Engineer: The target is a C-type lectin domain-containing protein from Percomorphaceae: PIDYTLEFFSNCLTSRAASCPSGWTAYNGRCFLYVPTEMTWADAEKNCLYHGGNLASVHSFEEHHVIQSMILKLTHAYPLTWIGGSDAQQEGTWFWSDGTAFRLQYWAPGQPNNLGSGQHCLLMNFGDHHCSYRKASVCAKKQ

The starting minibinder is: MSEEDKEKAEEILEKIREHADERRDKIDPEDALGQMQNPANLLVYDLVPEENRQEVAEYLAEPIQELYEEFLEKKKQ

Backbone model:
């Protein structure tokens, strides 16, 4: 039989990160895309779905740093940017739109500040904002 | 906090102030606090040793709020 083990190891050892579409940034098994067009959170999520992903979930300080650095490199600024968190279904209860587990995080100085007030959506740095406001966004999908 | 950490915090605050000053006409007052907070986490990650990052980030909260209030005051004319 053919040595599938060597072929699989070779494929795994060659960077799967290079398999992200042009314009997407690879990190830790996912591809990220910054979308500068300002949209409501809901429209941004629909846009990410069109691209085969969701608004990005963020699960570690390092992952957040990678995404924020990407945004800085592309914009030379620090725009407020939608990610996939929302408590619109139930105030005070946060979900990621991609269905991954949500954990409260403290990444910005002075956070948390608005997690229990109203129906809000999540920005990079875990600030929250009313979901109808128009902001840039980050989409994510699996490699 | 060590004196080294306070010096790094002041460096971070100065970079944030400079960025805000350079972009005053481009920063919507409604977004200004977040746009001042966003660079803080990036700069703390880059400039502060891992074991000190949370303490420095917490130290920065009040000074960044003060920069934001200064920004709003200048916008009122």
């Amino acid at each position: 039989p053919i040595d599938y083990t060597l072929e699989f190891f070779s494929n795994c050892l060659t960077s799967r990160a290079a398999s992200c579409p042009s314009g997407w940034t690879a990190y830790n098994g996912r591809c990220f895309l910054y979308v500068p067009t300002e949209m409501t959170w809901a429209d941004a999520e629909k846009n990410c779905l069109y691209h085969g992903g969701n608004l990005a979930s963020v699960h570690s300080f390092e992952e957040h740093h990678v995404i924020q650095s990407m945004i800085l490199k592309l914009t030379h600024a620090y725009p407020l940017t939608w990610i996939g968190g929302s408590d619109a279904q139930q105030e005070g209860t946060w979900f990621w739109s991609d269905g991954t587990a949500f954990r409260l995080q403290y990444w910005a100085p002075g956070q948390p500040n608005n997690l229990g007030s109203g129906q809000h959506c999540l920005l990079m740095n875990f600030g929250d904002h009313h979901c109808s406001y128009r902001k840039a966004s980050v989409c994510a999908k699996k490699q | 906090m060590s004196e080294e950490d306070k010096e790094k915090a002041e460096e971070i605050l100065e970079k944030i102030r400079e960025h805000a000053d350079e972009r005053r006409d481009k920063i919507d007052p409604e977004d200004a606090l977040g746009q001042m907070q966003n660079p803080a986490n990036l700069l703390v990650y880059d400039l502060v040793p891992e074991e000190n990052r949370q303490e420095v980030a917490e130290y920065l909260a009040e000074p960044i709020q003060e920069l934001y209030e200064e920004f709003l005051e200048k916008k009122k004319q």

Analyst: Every structure and outcome here is a model's prediction, unverified by measurement.

Engineer: Should I expect the binder swaps Arg23→Leu, Asn41→Asp and Tyr45→Phe to change binding?

Analyst: Yes, predicted binding falls sharply. Originally, Arg23 grazes target Ala77, Asn41 hydrogen-bonds to target Asn125, and Tyr45 rests against target Phe61 and His65. The variant has no reliable placement, so the cause is unclear.

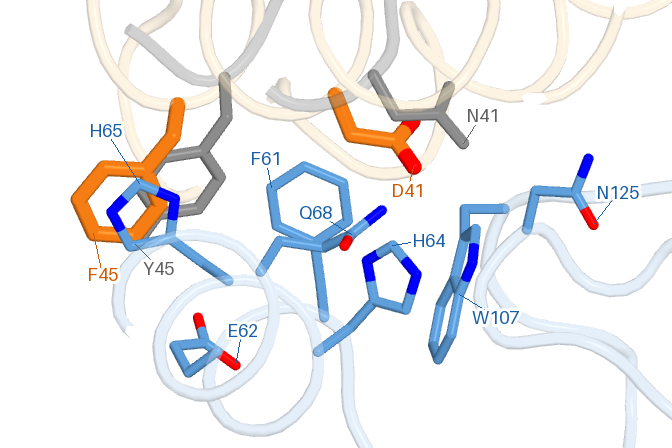
Asn41→Asp and Tyr45→Phe near target Phe61, His65 and Asn125, with old side chains gray, new ones orange and target residues blue. The close-ups each come from a single predicted structure, whose polar contacts are dashed; the text follows the consensus of the predictions, so the two can differ.

Engineer: Do Asp31→Glu and Ala40→Lys make a weaker binder?

Analyst: Much weaker, in the prediction. In helix 2, Asp31 touches target Leu80 and forms a salt bridge with target Lys135, while Ala40 meets target Pro109. Longer side chains may not fit, but the variant's position is too uncertain to tell.

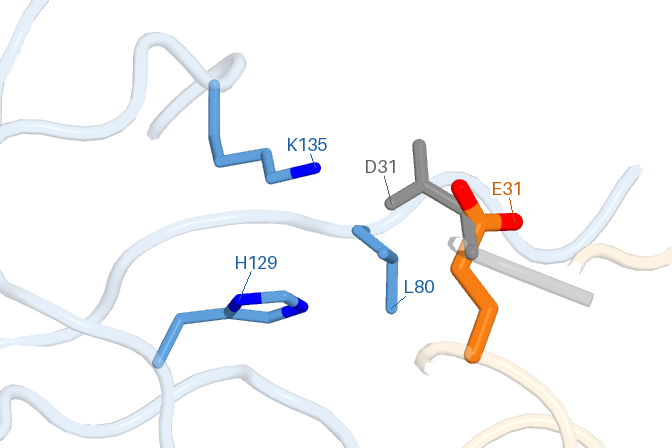
Asp31→Glu near target Leu80 and Lys135.

Engineer: My colleague thinks Gln35→Ile with Pro39→Tyr binds more poorly than the reference, our best design so far. Is that true?

Analyst: The prediction agrees, by a wide margin. Gln35 lies against target Leu80 and Pro39 against target Tyr78. Bulky tyrosine might crowd that loop, though no dependable complex emerges to show it.

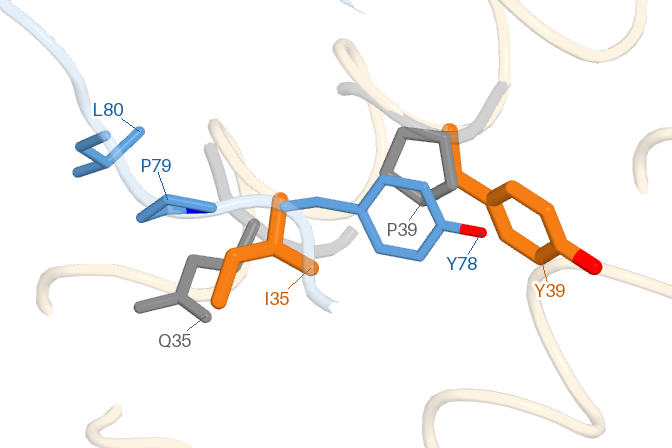
Gln35→Ile and Pro39→Tyr near target Tyr78 and Leu80.

Engineer: Should Glu30→Leu with Asp31→Ser be avoided?

Analyst: Yes, predicted binding drops steeply. Glu30 only brushes target Tyr133, but serine cannot replace Asp31's salt bridge to target Lys135. Losing two negative charges may matter, although this variant also cannot be placed reliably.

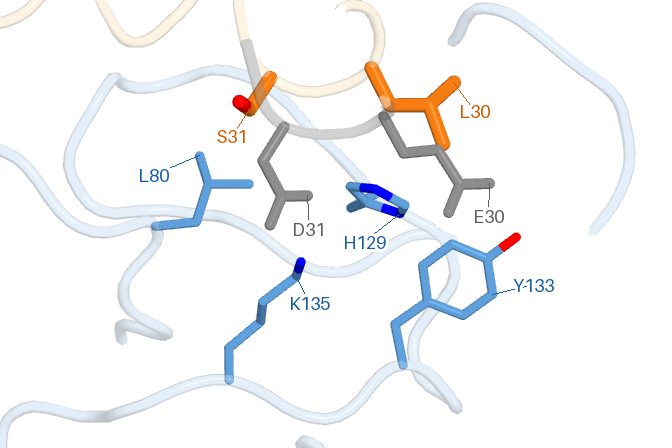
Glu30→Leu and Asp31→Ser near target Tyr133 and Lys135.

Engineer: Would Pro39→Gly, Tyr45→Ile and Ala57→Met leave binding intact?

Analyst: No, it is predicted to worsen. Ile45 still meets target Phe61 and His65, and Met57 in helix 3 reaches that same phenylalanine. But Gly39 nearly loses target Tyr78, and flexible glycine may loosen the helix. The hydrogen bond to target Asn125 passes from binder Asn41 to Gln37.

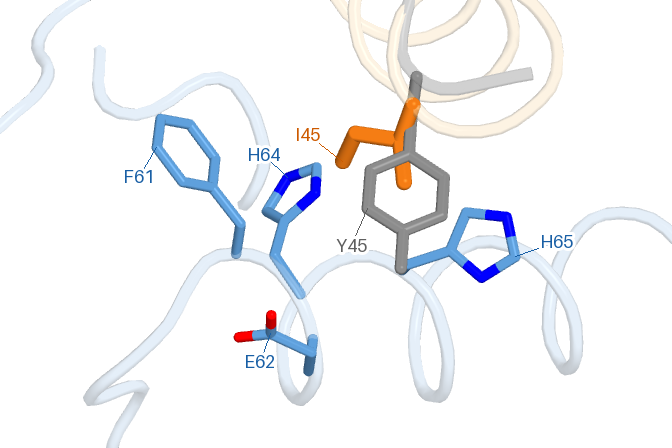
Tyr45→Ile near target Phe61 and His65.

Engineer: Do Gln35→Glu and Asn41→Met weaken the binder?

Analyst: They strengthen predicted binding, and this becomes the reference. Met41 trades a hydrogen bond to target Asn125 for packing against target His64, Trp107, Ala108, Pro109 and Phe126. Binder Gln37 and Asn38 now bond to that asparagine, while position 35 moves from target Leu80 to Tyr78 and Pro79. A flexible, nonpolar chain plausibly suits this ring-lined pocket, though neither swap is tested alone.

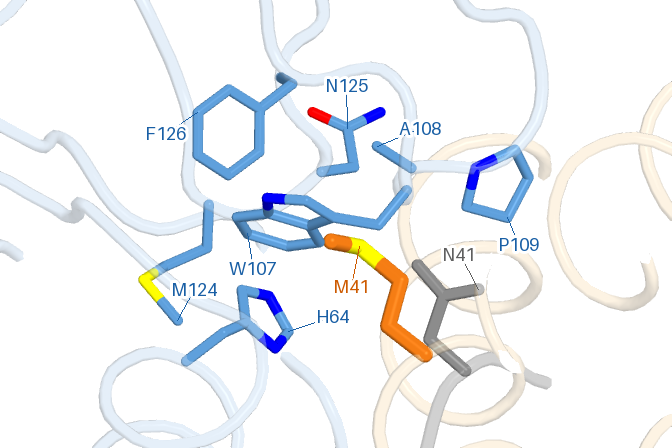
Asn41→Met among target His64, Trp107, Pro109 and Phe126.

Engineer: Is my colleague right that Gln37→Trp with Met41→Val binds more poorly?

Analyst: Yes, far more poorly in the model. Trp37 touches target Asn125 without glutamine's hydrogen bond. Val41 reaches only target Phe61 and His64, apparently too short for the pocket. The binder shifts, and its His19 and Glu35 leave target Tyr78.

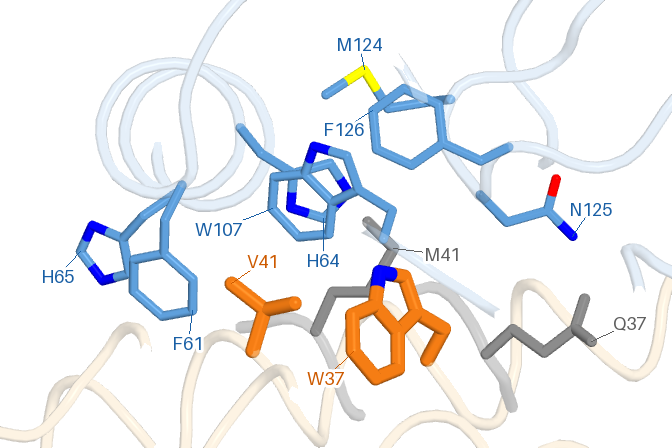
Gln37→Trp and Met41→Val near target Phe61, His64 and Asn125.

Engineer: Should I avoid combining Gln37→Lys, Asn38→Phe and Met41→Tyr?

Analyst: Yes, the predicted loss is large. Lys37 bonds to target Asn125's backbone. Phe38 gains target Ile71 but gives up asparagine's bonds to the backbone of target Tyr78 and Asn125. Tyr41 leaves the pocket for target Phe61 and Asn125, suggesting that a rigid ring cannot follow methionine's path.

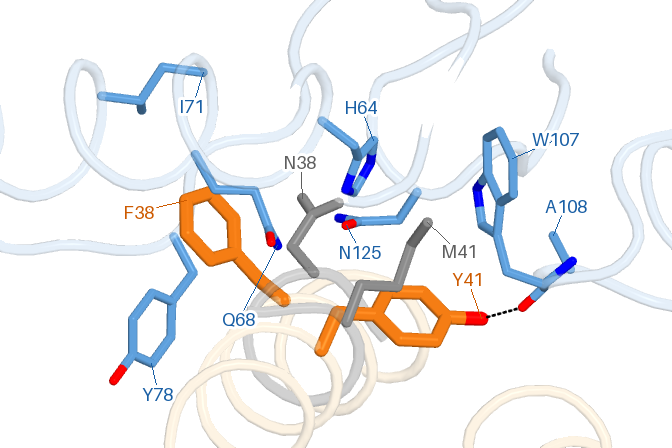
Asn38→Phe and Met41→Tyr near target Ile71, Tyr78, Trp107 and Asn125.

Engineer: Should I expect Gly34→Asn with Glu58→Asp to change anything?

Analyst: Predicted binding gets much worse. Where glycine barely reaches the target, Asn34 hydrogen-bonds to its Asn125 and Tyr78 backbone. However, binder Asn38 loses its bond to the Asn125 backbone, and Asp58 loses a faint contact with target Tyr106. The added side chain may displace its neighbours.

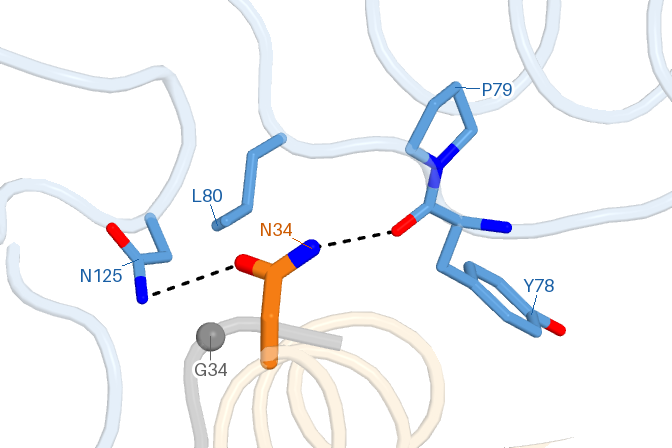
Gly34→Asn near target Tyr78, Leu80 and Asn125.

Engineer: Is the binder weaker with Leu33→Lys, Pro39→His and Ala61→Ile?

Analyst: It is predicted to be stronger, so all three carry forward. His39 keeps proline's packing on target Tyr78 and adds a hydrogen bond to it. Binder Ile61 offers target Pro109 a larger nonpolar surface than alanine, while position 33 stays off the interface. Their separate contributions are unknown.

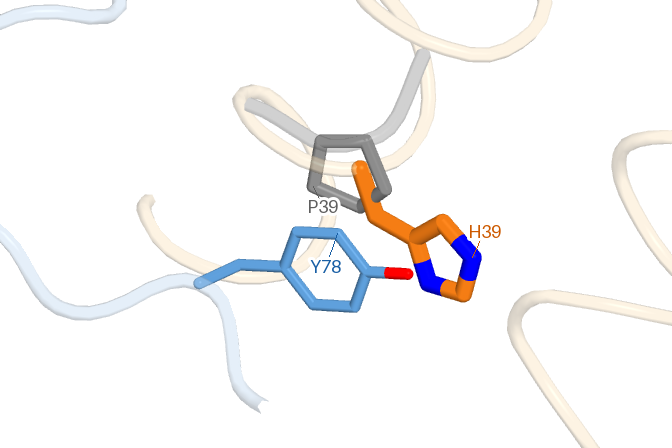
Pro39→His beside target Tyr78.

Engineer: My colleague expects Glu35→Gln with Tyr45→Glu to bind more poorly. Do you?

Analyst: Yes, the model makes it far poorer. Gln35 keeps target Tyr78 and Pro79. Glu45 gains a hydrogen bond to target His64, but puts a negative charge where tyrosine lay against target Phe61, Glu62 and His65. Lost ring packing and repulsion from that target glutamate are plausible causes.

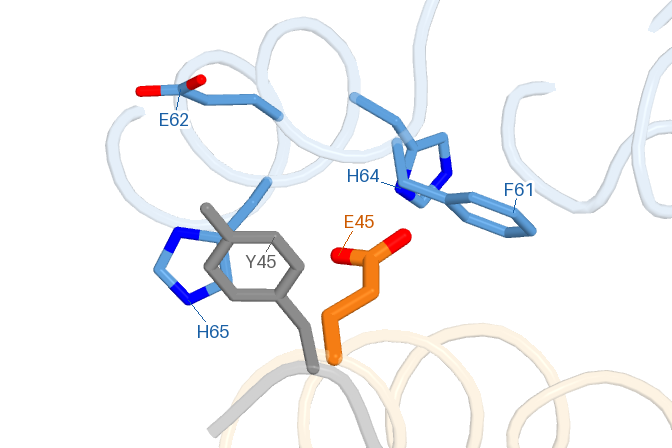
Tyr45→Glu near target Phe61, Glu62, His64 and His65.

Engineer: Should Asn38→Ile be avoided?

Analyst: No, it boosts predicted binding and becomes the reference. Asn38 hydrogen-bonds to target Gln68 and the backbone of Tyr78, Pro79 and Asn125. Isoleucine gives up all those bonds and nestles among target Gln68, Tyr78, Leu80, Met124 and Asn125. This lone swap suggests that burying nonpolar surface is worth more here, perhaps because polar groups pay a price for shedding water.

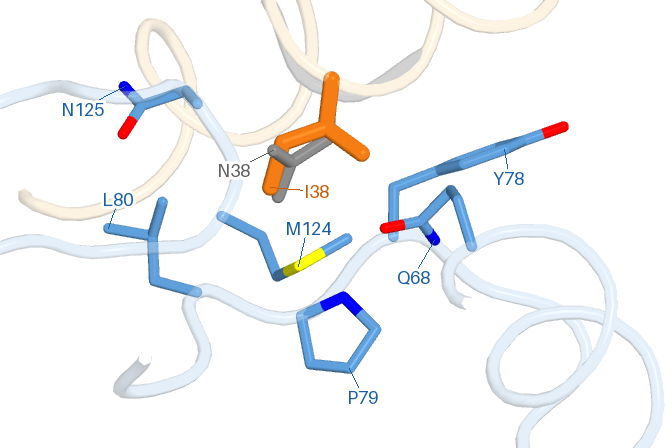
Asn38→Ile among target Gln68, Tyr78, Leu80 and Met124.

Engineer: Will Glu35→Ile with Gln54→Arg preserve binding?

Analyst: No, the prediction is worse. Ile35 keeps target Tyr78 but loses Pro79, while Arg54, in helix 3, touches target Tyr106 as glutamine does. The shorter reach at 35 or the more positive charge could be responsible.

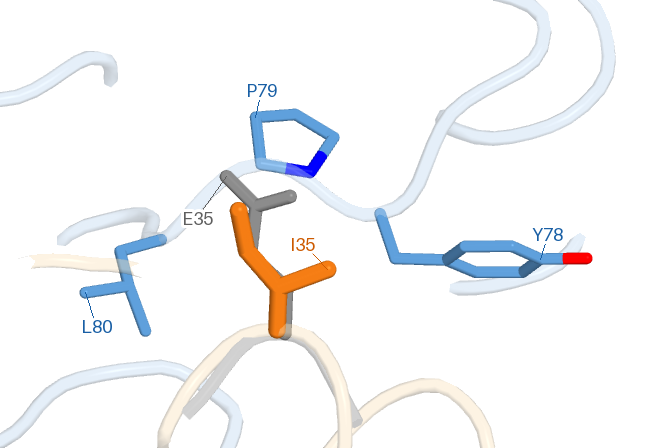
Glu35→Ile near target Tyr78 and Pro79.

Engineer: Does Leu42→Ser make it weaker?

Analyst: It is about equivalent in the model, so the reference stands. Leucine leans on target Gln68, whereas serine only skims target His65, Gln68 and Tyr78. Leucine's contact seems to contribute little.

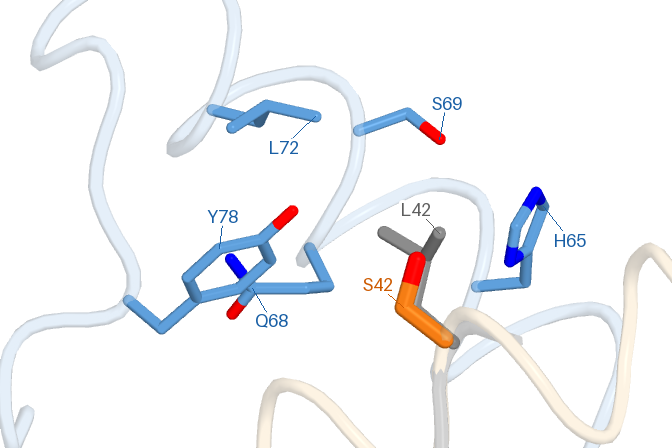
Leu42→Ser near target His65, Gln68 and Tyr78.

Engineer: Is it true that Gln37→Met with Gln54→Met binds more poorly?

Analyst: Yes, the predicted decline is large. Met37 loses the hydrogen bond to target Asn125 and hardly touches it, while Met54 moves from target Tyr106 to Pro109. The missing polar partner is a likely cause, but the pair cannot be separated.

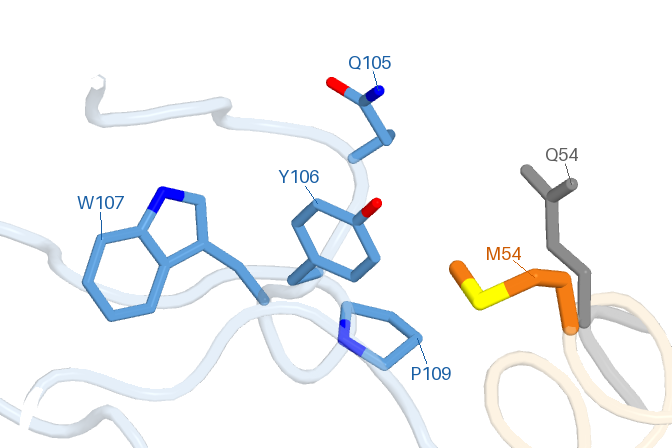
Gln54→Met near target Tyr106 and Pro109.

Engineer: Should I steer clear of His39→Gln with Leu42→Ala?

Analyst: Not necessarily; the pair is predicted to be neutral and is not kept. Gln39 stays against target Tyr78 without the hydrogen bond, and Ala42 just grazes target His65 and Gln68. Neither histidine's bond nor leucine's bulk appears essential.

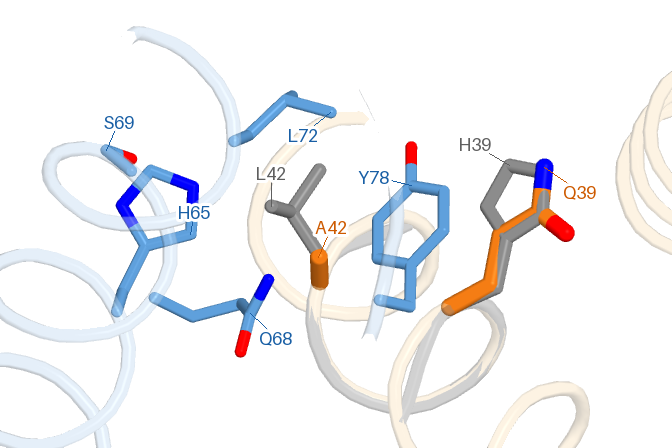
His39→Gln and Leu42→Ala near target His65, Gln68 and Tyr78.

Engineer: Should I expect Glu50→Arg to alter binding?

Analyst: The model leaves it essentially intact, and the reference stays. Neither side chain at this helix 3 position holds a target contact, which probably explains why reversing the charge is tolerated.

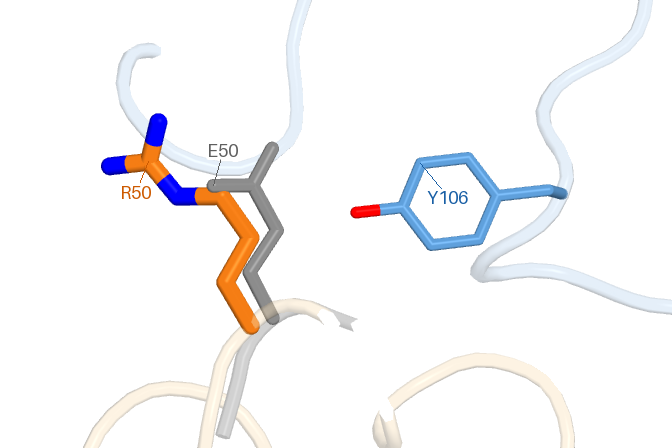
Glu50→Arg with target Tyr106.

Engineer: Does Gln54→Pro weaken it?

Analyst: No, predicted binding is comparable, and the swap is not adopted. Pro54 still touches target Tyr106, although binder Glu58 slips off target Pro109. Proline often disrupts helices, but may be accommodated this early in helix 3.

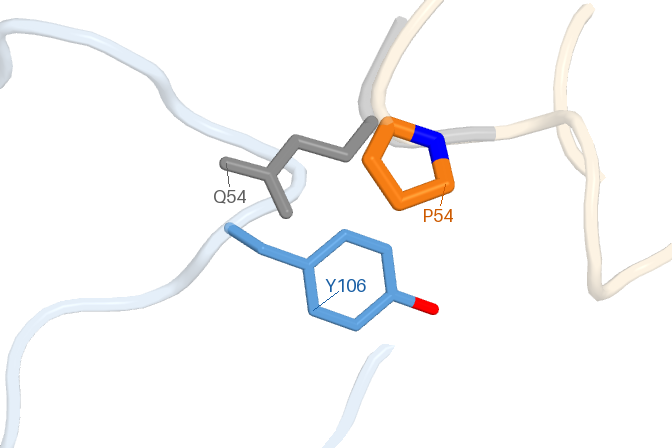
Gln54→Pro beside target Tyr106.

Engineer: Which design is best overall?

Analyst: The one carrying Leu33→Lys, Gln35→Glu, Asn38→Ile, Pro39→His, Asn41→Met and Ala61→Ile. It has a confidently modelled interface and is predicted to bind far better than the start.

Its sequence is: MSEEDKEKAEEILEKIREHADERRDKIDPEDAKGEMQIHAMLLVYDLVPEENRQEVAEYLIEPIQELYEEFLEKKKQ

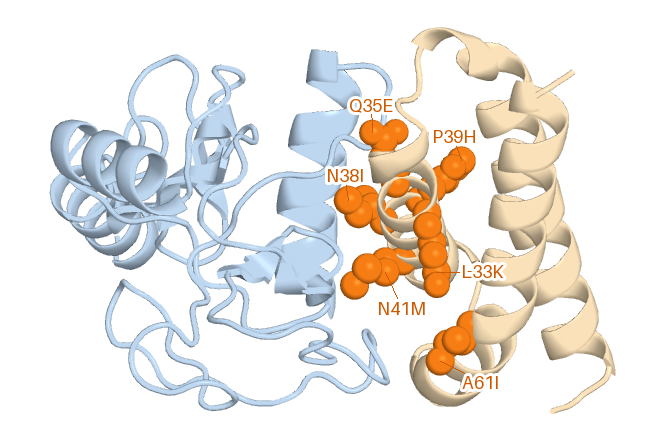
The final complex, with the target pale blue, the binder pale orange and side chains that differ from the start as orange spheres.

Engineer: What does this target want from a binder?

Analyst: The predictions favor a helix 2 with two nonpolar anchors: branched Ile38 between target Tyr78, Leu80 and Met124, and flexible Met41 against target His64, Trp107 and Ala108. Isoleucine's benefit is the only gain shown by a single swap.

Around those anchors, they favor keeping Gln37 bonded to target Asn125, Asp31 paired with target Lys135, and aromatic Tyr45 against target Phe61 and His65. Glu35 and histidine or glutamine at 39 cover target Tyr78, while Ile61 in helix 3 covers target Pro109. Binder positions 42 and 50 look permissive, and 54 accepts proline.

The predictions disfavor combinations that replace Asp31 or Gln37, enlarge Gly34, put valine or tyrosine at 41, or put an acid at 45, though each warning comes from several swaps made together. Extra hydrogen bonds alone do not ensure better predicted binding; a close nonpolar fit with a few well-placed polar partners fares best.